An arginine on a loop of bacterial 5-hydroxyisourate hydrolase is the most distinctive residue of the site addressed here, which also presents histidines, leucines and tyrosines. The binder is a 76-residue minibinder. All structures and effects on binding are computed predictions, not measurements.

Target sequence: MTGFLTTHVLDTANGAPAQGMRIELYRLDPERRLIKETVTNHDGRTDAQILPAAEFETGEYELVFHVGAWLDAQGHEAAKPRFLDQIPLRFGMSEQDHYHVPLLISPYGYSTYRGS

Starting binder sequence: GLVLIVIEQDGDALRAVFILEKRKQKYDTDEVRRYFRRLARKFLPGYRIKASKFVVLSDEDDNVYAMVFFVEPKSQ

The two are predicted to dock like this:
């Protein structure tokens, strides 16, 4: 039984890891509940698995990436509200497996995928 | 491993993001760079590479190699 969740953030506009981005993890069953909060490190990753095996349960989840605050910290000031401020990614984890759900981010677009 | 290609538009220019993920096994970074350049030439034949950035986002759980190519259309 080796289920766990990891993520990373790549700043695709600059081709660099996105260090210092706040990430929240919510569980959506029964209600939306915050279960983890962390900040990306110098590699654009979290220092520990955002949901480690000891805490892993199958179910529905949501990652929230605080891109707007991160852009502010980078010196990319813009009129409010920003086009991209918070990016929620909802997904299901139906098996005891490694799920990798990263964010590729630029000021006007983002992508996610399930890693291997 | 997984190979992912993402294209982002920035006006007339493009950013092409190539990602290779490999659990446990590490690759020689020069070999990965050459592989990404071959893919970029194959998938973007009408574009000239202006710049590139190579990023390694590896940890104990997996090895992630990414390259962002900043490209523009070739002249007629």
């Amino acid at each position: 039984m080796t289920g766990f969740l990891t993520t990373h953030v790549l700043d695709t506009a600059n081709g660099a890891p996105a260090q210092g981005m706040r990430i929240e993890l919510y569980r959506l069953d029964p209600e939306r509940r915050l279960i983890k909060e962390t900040v990306t490190n110098h590699d654009g990753r979290t220092d520990a698995q955002i949901l480690p095996a000891a805490e892993f349960e199958t179910g529905e989840y949501e990652l929230v990436f605080h891109v707007g605050a991160w852009l502010d910290a980078q010196g990319h000031e813009a009129a409010k509200p920003r086009f991209l401020d918070q990016i929620p990614l909802r997904f299901g984890m139906s098996e005891q497996d490694h799920y990798h759900v990263p964010l590729l981010i630029s000021p006007y677009g983002y992508s996610t995928y399930r890693g291997s | 491993g997984l190979v992912l290609i993402v294209i982002e538009q920035d006006g007339d220019a493009l950013r092409a993001v190539f990602i290779l993920e490999k659990r446990k096994q590490k690759y020689d970074t020069d070999e990965v760079r050459r592989y990404f350049r071959r893919l970029a030439r194959k998938f973007l034949p009408g574009y000239r590479i202006k710049a590139s950035k190579f990023v390694v986002l590896s940890d104990e759980d997996d090895n992630v190699y990414a390259m962002v190519f900043f490209v523009e259309p070739k002249s007629q």

In the starting model, the binder's first two strands lie against target T12, A13, L104 and Y113, while its third and fourth cover target H8, L10, G15 and P17. The loop joining the latter pair meets the arginine, target R45. Below, residues belong to the binder unless marked as the target's.

## Candidate 1: position 21

E21->R replaces a second-strand glutamate that rests against target Y113 and hydrogen-bonds to it and to the backbone of target S116. The modelled interaction gets much weaker. Arginine keeps the backbone bond and touches target G115 but loses target Y113, and R23 leaves target H98. The shorter, acidic side chain probably suits the tyrosine better.

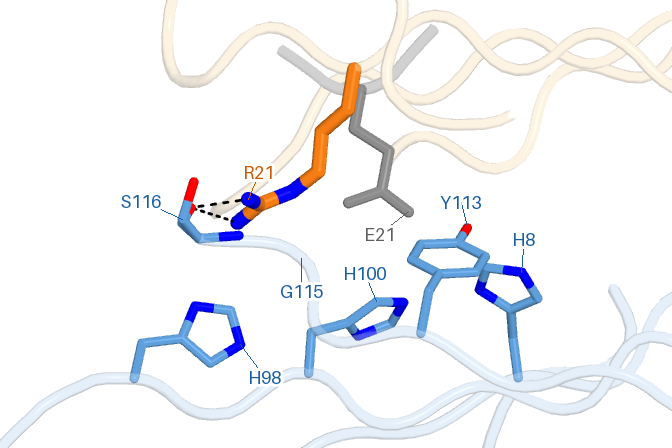
E21->R near target Y113, G115 and S116, with the old side chain gray, the new one orange and target residues blue. Throughout, dashed lines are the polar contacts of just the one model drawn; the text goes by what most predictions agree on, which may be fewer bonds.

## Candidate 2: position 8

E8->Q removes the charge from a first-strand residue that touches and hydrogen-bonds to target T12. The candidate ranks higher and becomes the best design so far. Glutamine keeps those contacts and adds hydrogen bonds to target S106 and the backbone of target L104, while D10 engages target S106 and Y108. The likely advantage is that an amide can donate hydrogen bonds as well as accept them.

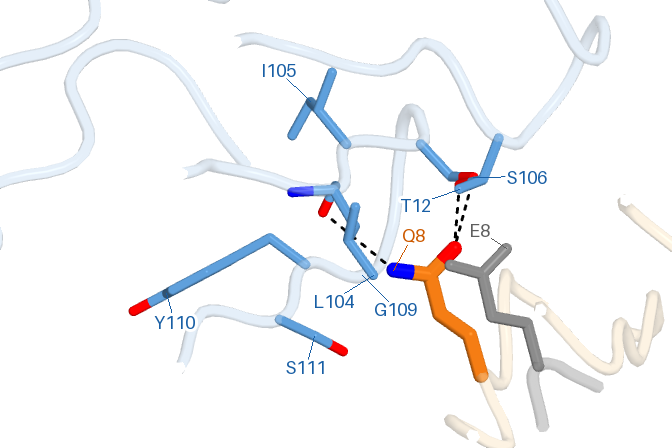
E8->Q with target T12, L104 and S106.

## Candidate 3: positions 23 and 55

R23->M alters a loop residue that grazes target F4 and H98, and V55->F enlarges a third-strand residue lying on target L10, G15, A16 and P17. Together they are predicted to be very harmful. Methionine finds no stable partner, and phenylalanine reaches only what valine did. Either crowding by the ring or the lost charge could be responsible.

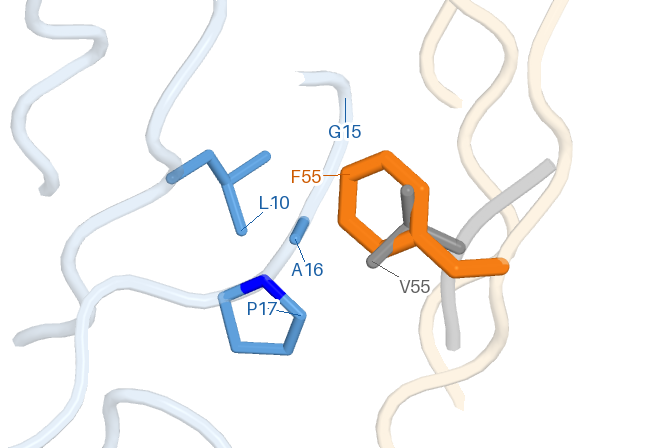
V55->F with target L10, G15, A16 and P17.

## Candidate 4: position 8

Q8->Y puts an aromatic ring where glutamine bonds to target T12, S106 and the L104 backbone. This candidate ranks far lower than the best design so far. Of those bonds, tyrosine retains only the one to target T12, and D10 loses its bond to the backbone of target Y108. The ring seems a poor substitute for a compact amide.

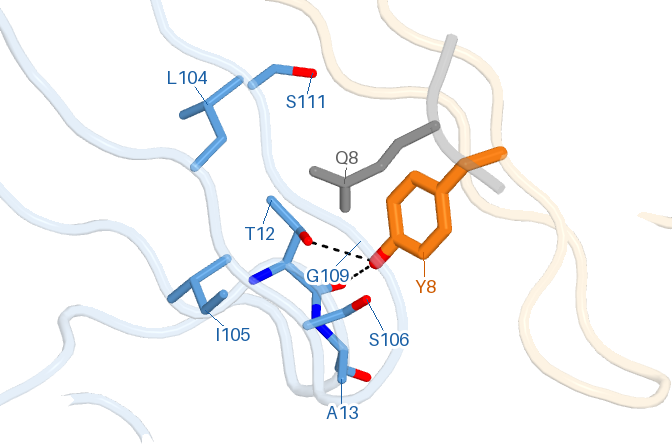
Q8->Y with target T12, L104 and S106.

## Candidate 5: positions 57 and 62

L57->M and D62->Q lie in the same loop. The leucine contacts target H8 and P17 and bonds through its backbone to target R45, which the aspartate only brushes. The modelled interaction gets stronger, and both replacements are carried forward with Q8.

Methionine keeps leucine's contacts and extends to target L10 and G44, while glutamine hydrogen-bonds to target R45 and H100. Elsewhere, R23 gains a salt bridge to target D97 and a bond to the backbone of target H98. Longer, flexible side chains may fit this surface better, although the two contributions cannot be separated.

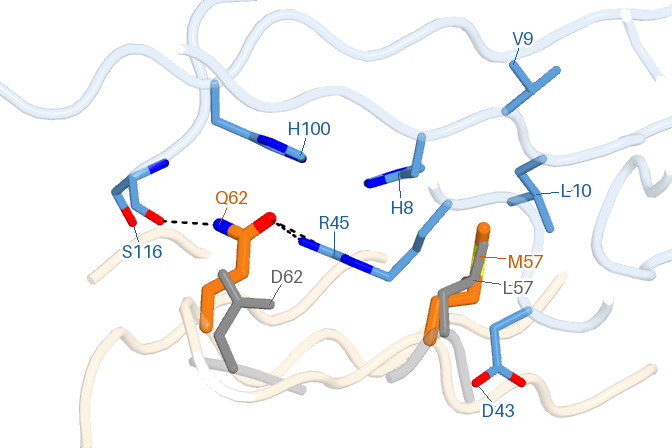
L57->M and D62->Q with target H8, L10, R45 and H100.

## Candidate 6: position 66

A66->V adds bulk to a fourth-strand alanine in faint contact with target L10. The replacement is predicted to be very harmful. Valine settles against target L10, but M57 loses that contact and R23 loses its bonds to target D97 and H98. The branched side chain may displace its neighbours at the interface.

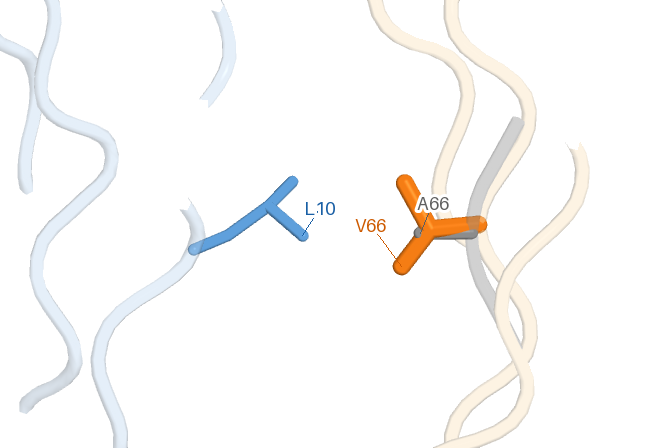
A66->V beside target L10.

## Candidate 7: position 58

S58->W replaces a loop serine that skims target D43 and R45. The design ranks lower. Tryptophan engages those residues no more closely, and although the Q62 backbone gains a bond to target R45, M57 leaves target L10 and R23 loses its salt bridge. The large ring perhaps disturbs the loop while adding little packing.

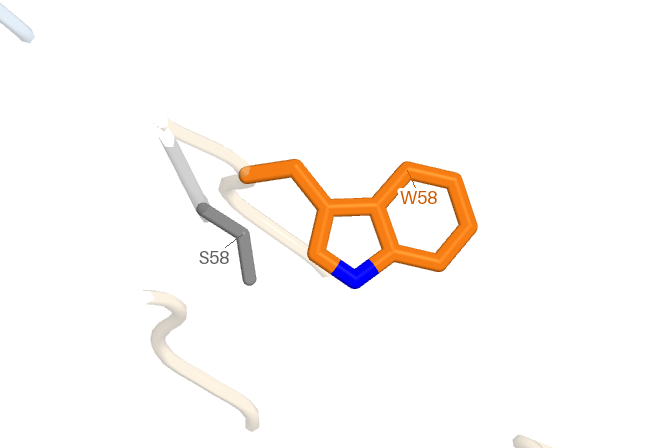
S58->W, with no target residue near enough to draw.

## Candidate 8: position 66

A66->W places the largest side chain where alanine just reaches target L10. A much weaker modelled interaction results. Tryptophan spreads over target L10, D11, T12, G15 and A16, yet E21 no longer rests on target Y113 and R23 loses its bonds to target D97 and H98. As with valine, extra bulk here appears to shift the binder at the expense of other contacts.

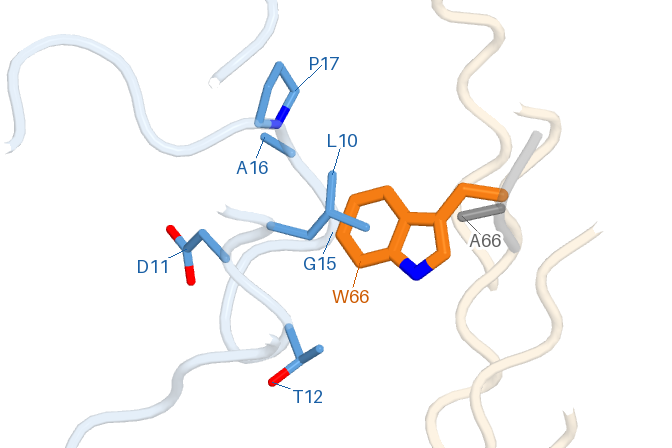
A66->W with target L10, D11, T12, G15 and A16.

## Candidate 9: positions 15 and 63

R15->Y replaces a second-strand arginine that lies on target T12 and A13 and hydrogen-bonds to target S106. It comes with N63->T, at a fourth-strand position without a lasting target contact. The pair ranks lower. Tyrosine preserves the packing but not the bond, and threonine merely grazes target R45. The missing bond may matter, but neither replacement is tested alone.

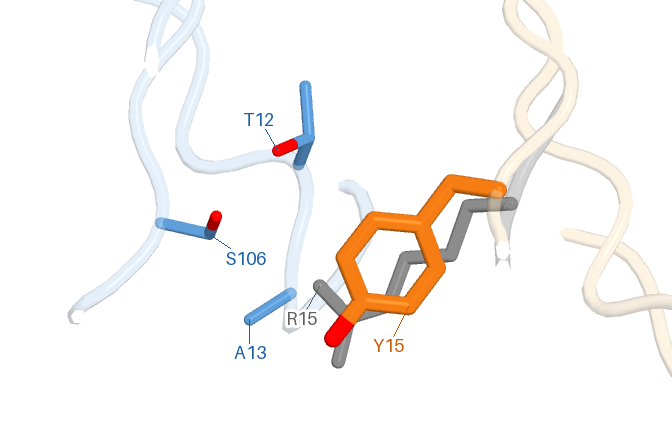
R15->Y with target T12, A13 and S106.

## Candidate 10: position 15

R15->P changes only the arginine that spans target T12, A13 and S106. The modelled interaction gets weaker. Proline touches target T12 alone. Its short reach is a plausible cause, as is its lack of a backbone NH for strand pairing.

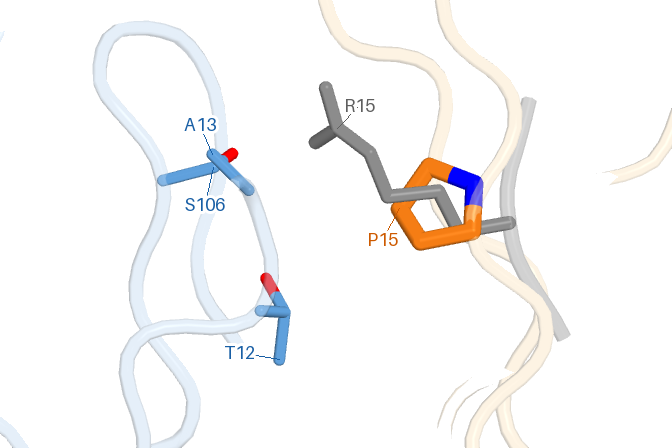
R15->P with target T12, A13 and S106.

## Candidate 11: positions 6 and 15

V6->I lengthens a first-strand residue resting on target L104, while R15->Y again replaces the arginine bonded to target S106. The combination is predicted to be harmful. Isoleucine adds contacts with target S111 and Y113, and tyrosine stays on target T12 and A13 without the bond. The shared outcome with candidate 9 casts suspicion on the tyrosine, even though D10 bonds to target S106 in both.

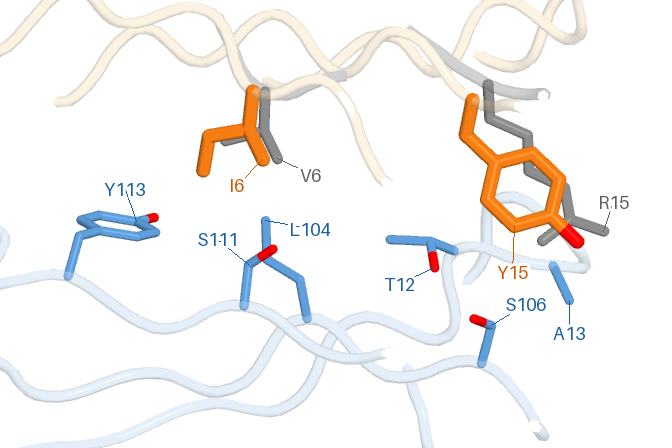
V6->I and R15->Y with target T12, L104, S106 and Y113.

## Candidate 12: positions 6 and 58

V6->I, at the valine on target L104, is now paired with S58->N, at the serine just within reach of target D43 and R45. The ranking is about the same, and neither is kept. Isoleucine trades target L104 for target S111 and Y113, and asparagine remains peripheral. Both seem tolerated, which further implicates tyrosine in candidate 11.

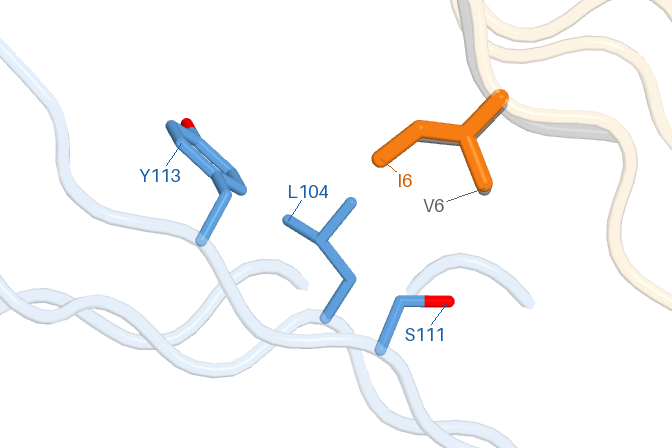
V6->I with target L104, S111 and Y113.

## Candidate 13: position 57

M57->R introduces a charge where methionine contacts target H8, L10, P17 and G44 and bonds through its backbone to target R45. The candidate ranks far lower. Arginine touches target H8, D43 and R45 but gives up the other contacts and the backbone bond. Lost hydrophobic packing and repulsion from the nearby target R45 probably both contribute.

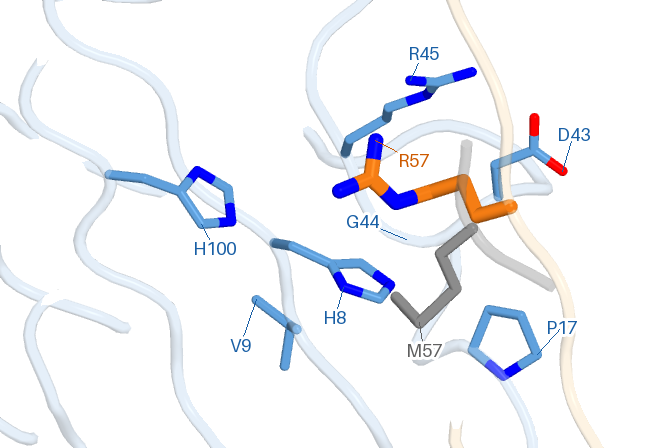
M57->R with target H8, P17, D43 and R45.

## Candidate 14: positions 37 and 75

R37->Q in the helix and S75->N near the C-terminus alter residues with no persistent target contact. They are predicted to be harmless but bring no gain, so the best design so far stands. The new residues also stay clear of the target, which presumably explains the result.

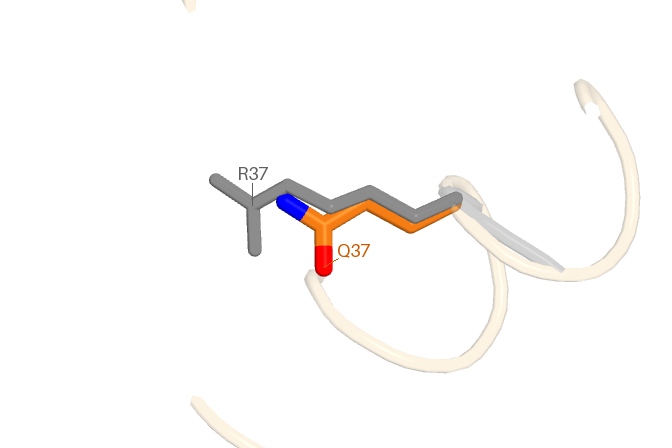
R37->Q, with no target residue near enough to draw.

## Candidate 15: positions 8 and 10

Q8->T shortens the glutamine bonded to target T12 and S106. D10->M replaces a first-strand aspartate that touches target S106 and Y108 and bonds to the latter's backbone. The modelled interaction weakens. Threonine only brushes target S106, methionine holds no contact, and R15 loses its packing and its bond to target S106. These polar residues may work as a network, though the loss cannot be assigned to one replacement.

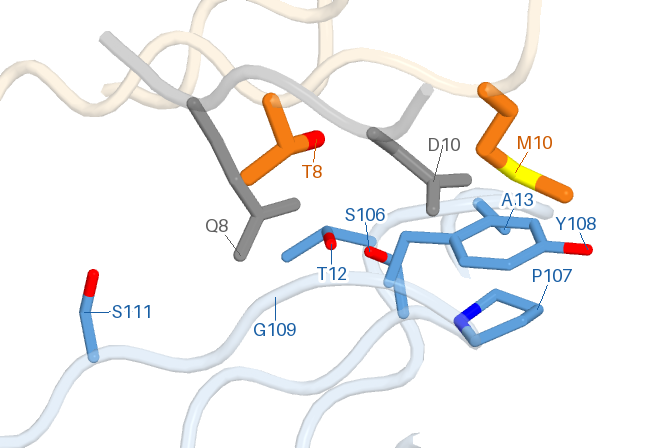
Q8->T and D10->M with target T12, S106 and Y108.

## Candidate 16: positions 15 and 59

R15->Y, at the arginine on target T12, A13 and S106, accompanies D59->G, at a loop aspartate salt-bridged to target R45. This design ranks lower. Tyrosine again lacks the bond to target S106, and glycine cannot form the salt bridge. Either loss, or a more flexible loop, could account for the decline.

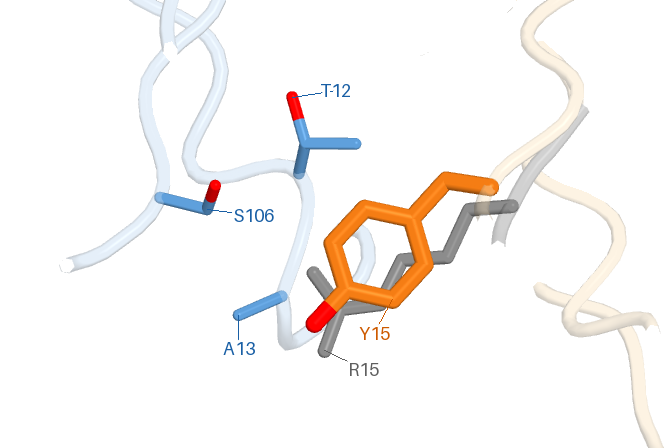
R15->Y beside target T12, A13 and S106.

## What the predictions favor

The best design overall is candidate 5, which carries E8->Q, L57->M and D62->Q. It ranks far higher than the start, and its interface is predicted with confidence.

Final binder sequence: GLVLIVIQQDGDALRAVFILEKRKQKYDTDEVRRYFRRLARKFLPGYRIKASKFVVMSDEDQNVYAMVFFVEPKSQ

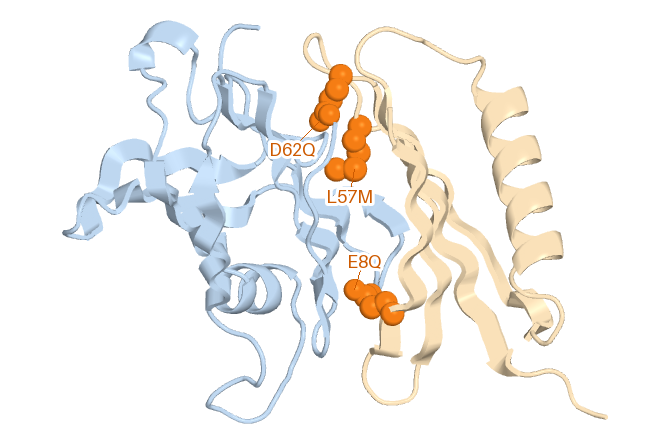
The final complex, with the target pale blue, the binder pale orange and side chains that differ from the start as orange spheres.

Around target T12 and S106, the predictions favor polar side chains with enough reach to hydrogen-bond. Glutamine at position 8 outranks glutamate and tyrosine, and every candidate lacking R15 ranks lower. D10 extends this patch to target Y108.

Around target R45, they favor a flexible hydrophobic residue at 57 together with an amide at 62. M57 covers target H8, L10 and P17, Q62 links target R45 and H100, and D59 supplies a complementary negative charge. Target L104 and Y113 are met by the aliphatic L2, L4, V6 and I19, with isoleucine apparently tolerated at 6. Beside them, E21 hydrogen-bonds to target Y113, and R23 forms a salt bridge with target D97 that many lower-ranking candidates lose.

The predictions disfavor arginine at 21 or 57, proline at 15, and valine or tryptophan in place of the small A66. Every candidate that introduces an aromatic ring, at 8, 15, 55, 58 or 66, also ranks lower, although those at 15 and 55 are never tested alone. Added local contact is not predicted to pay off when it disrupts much of the surrounding interface.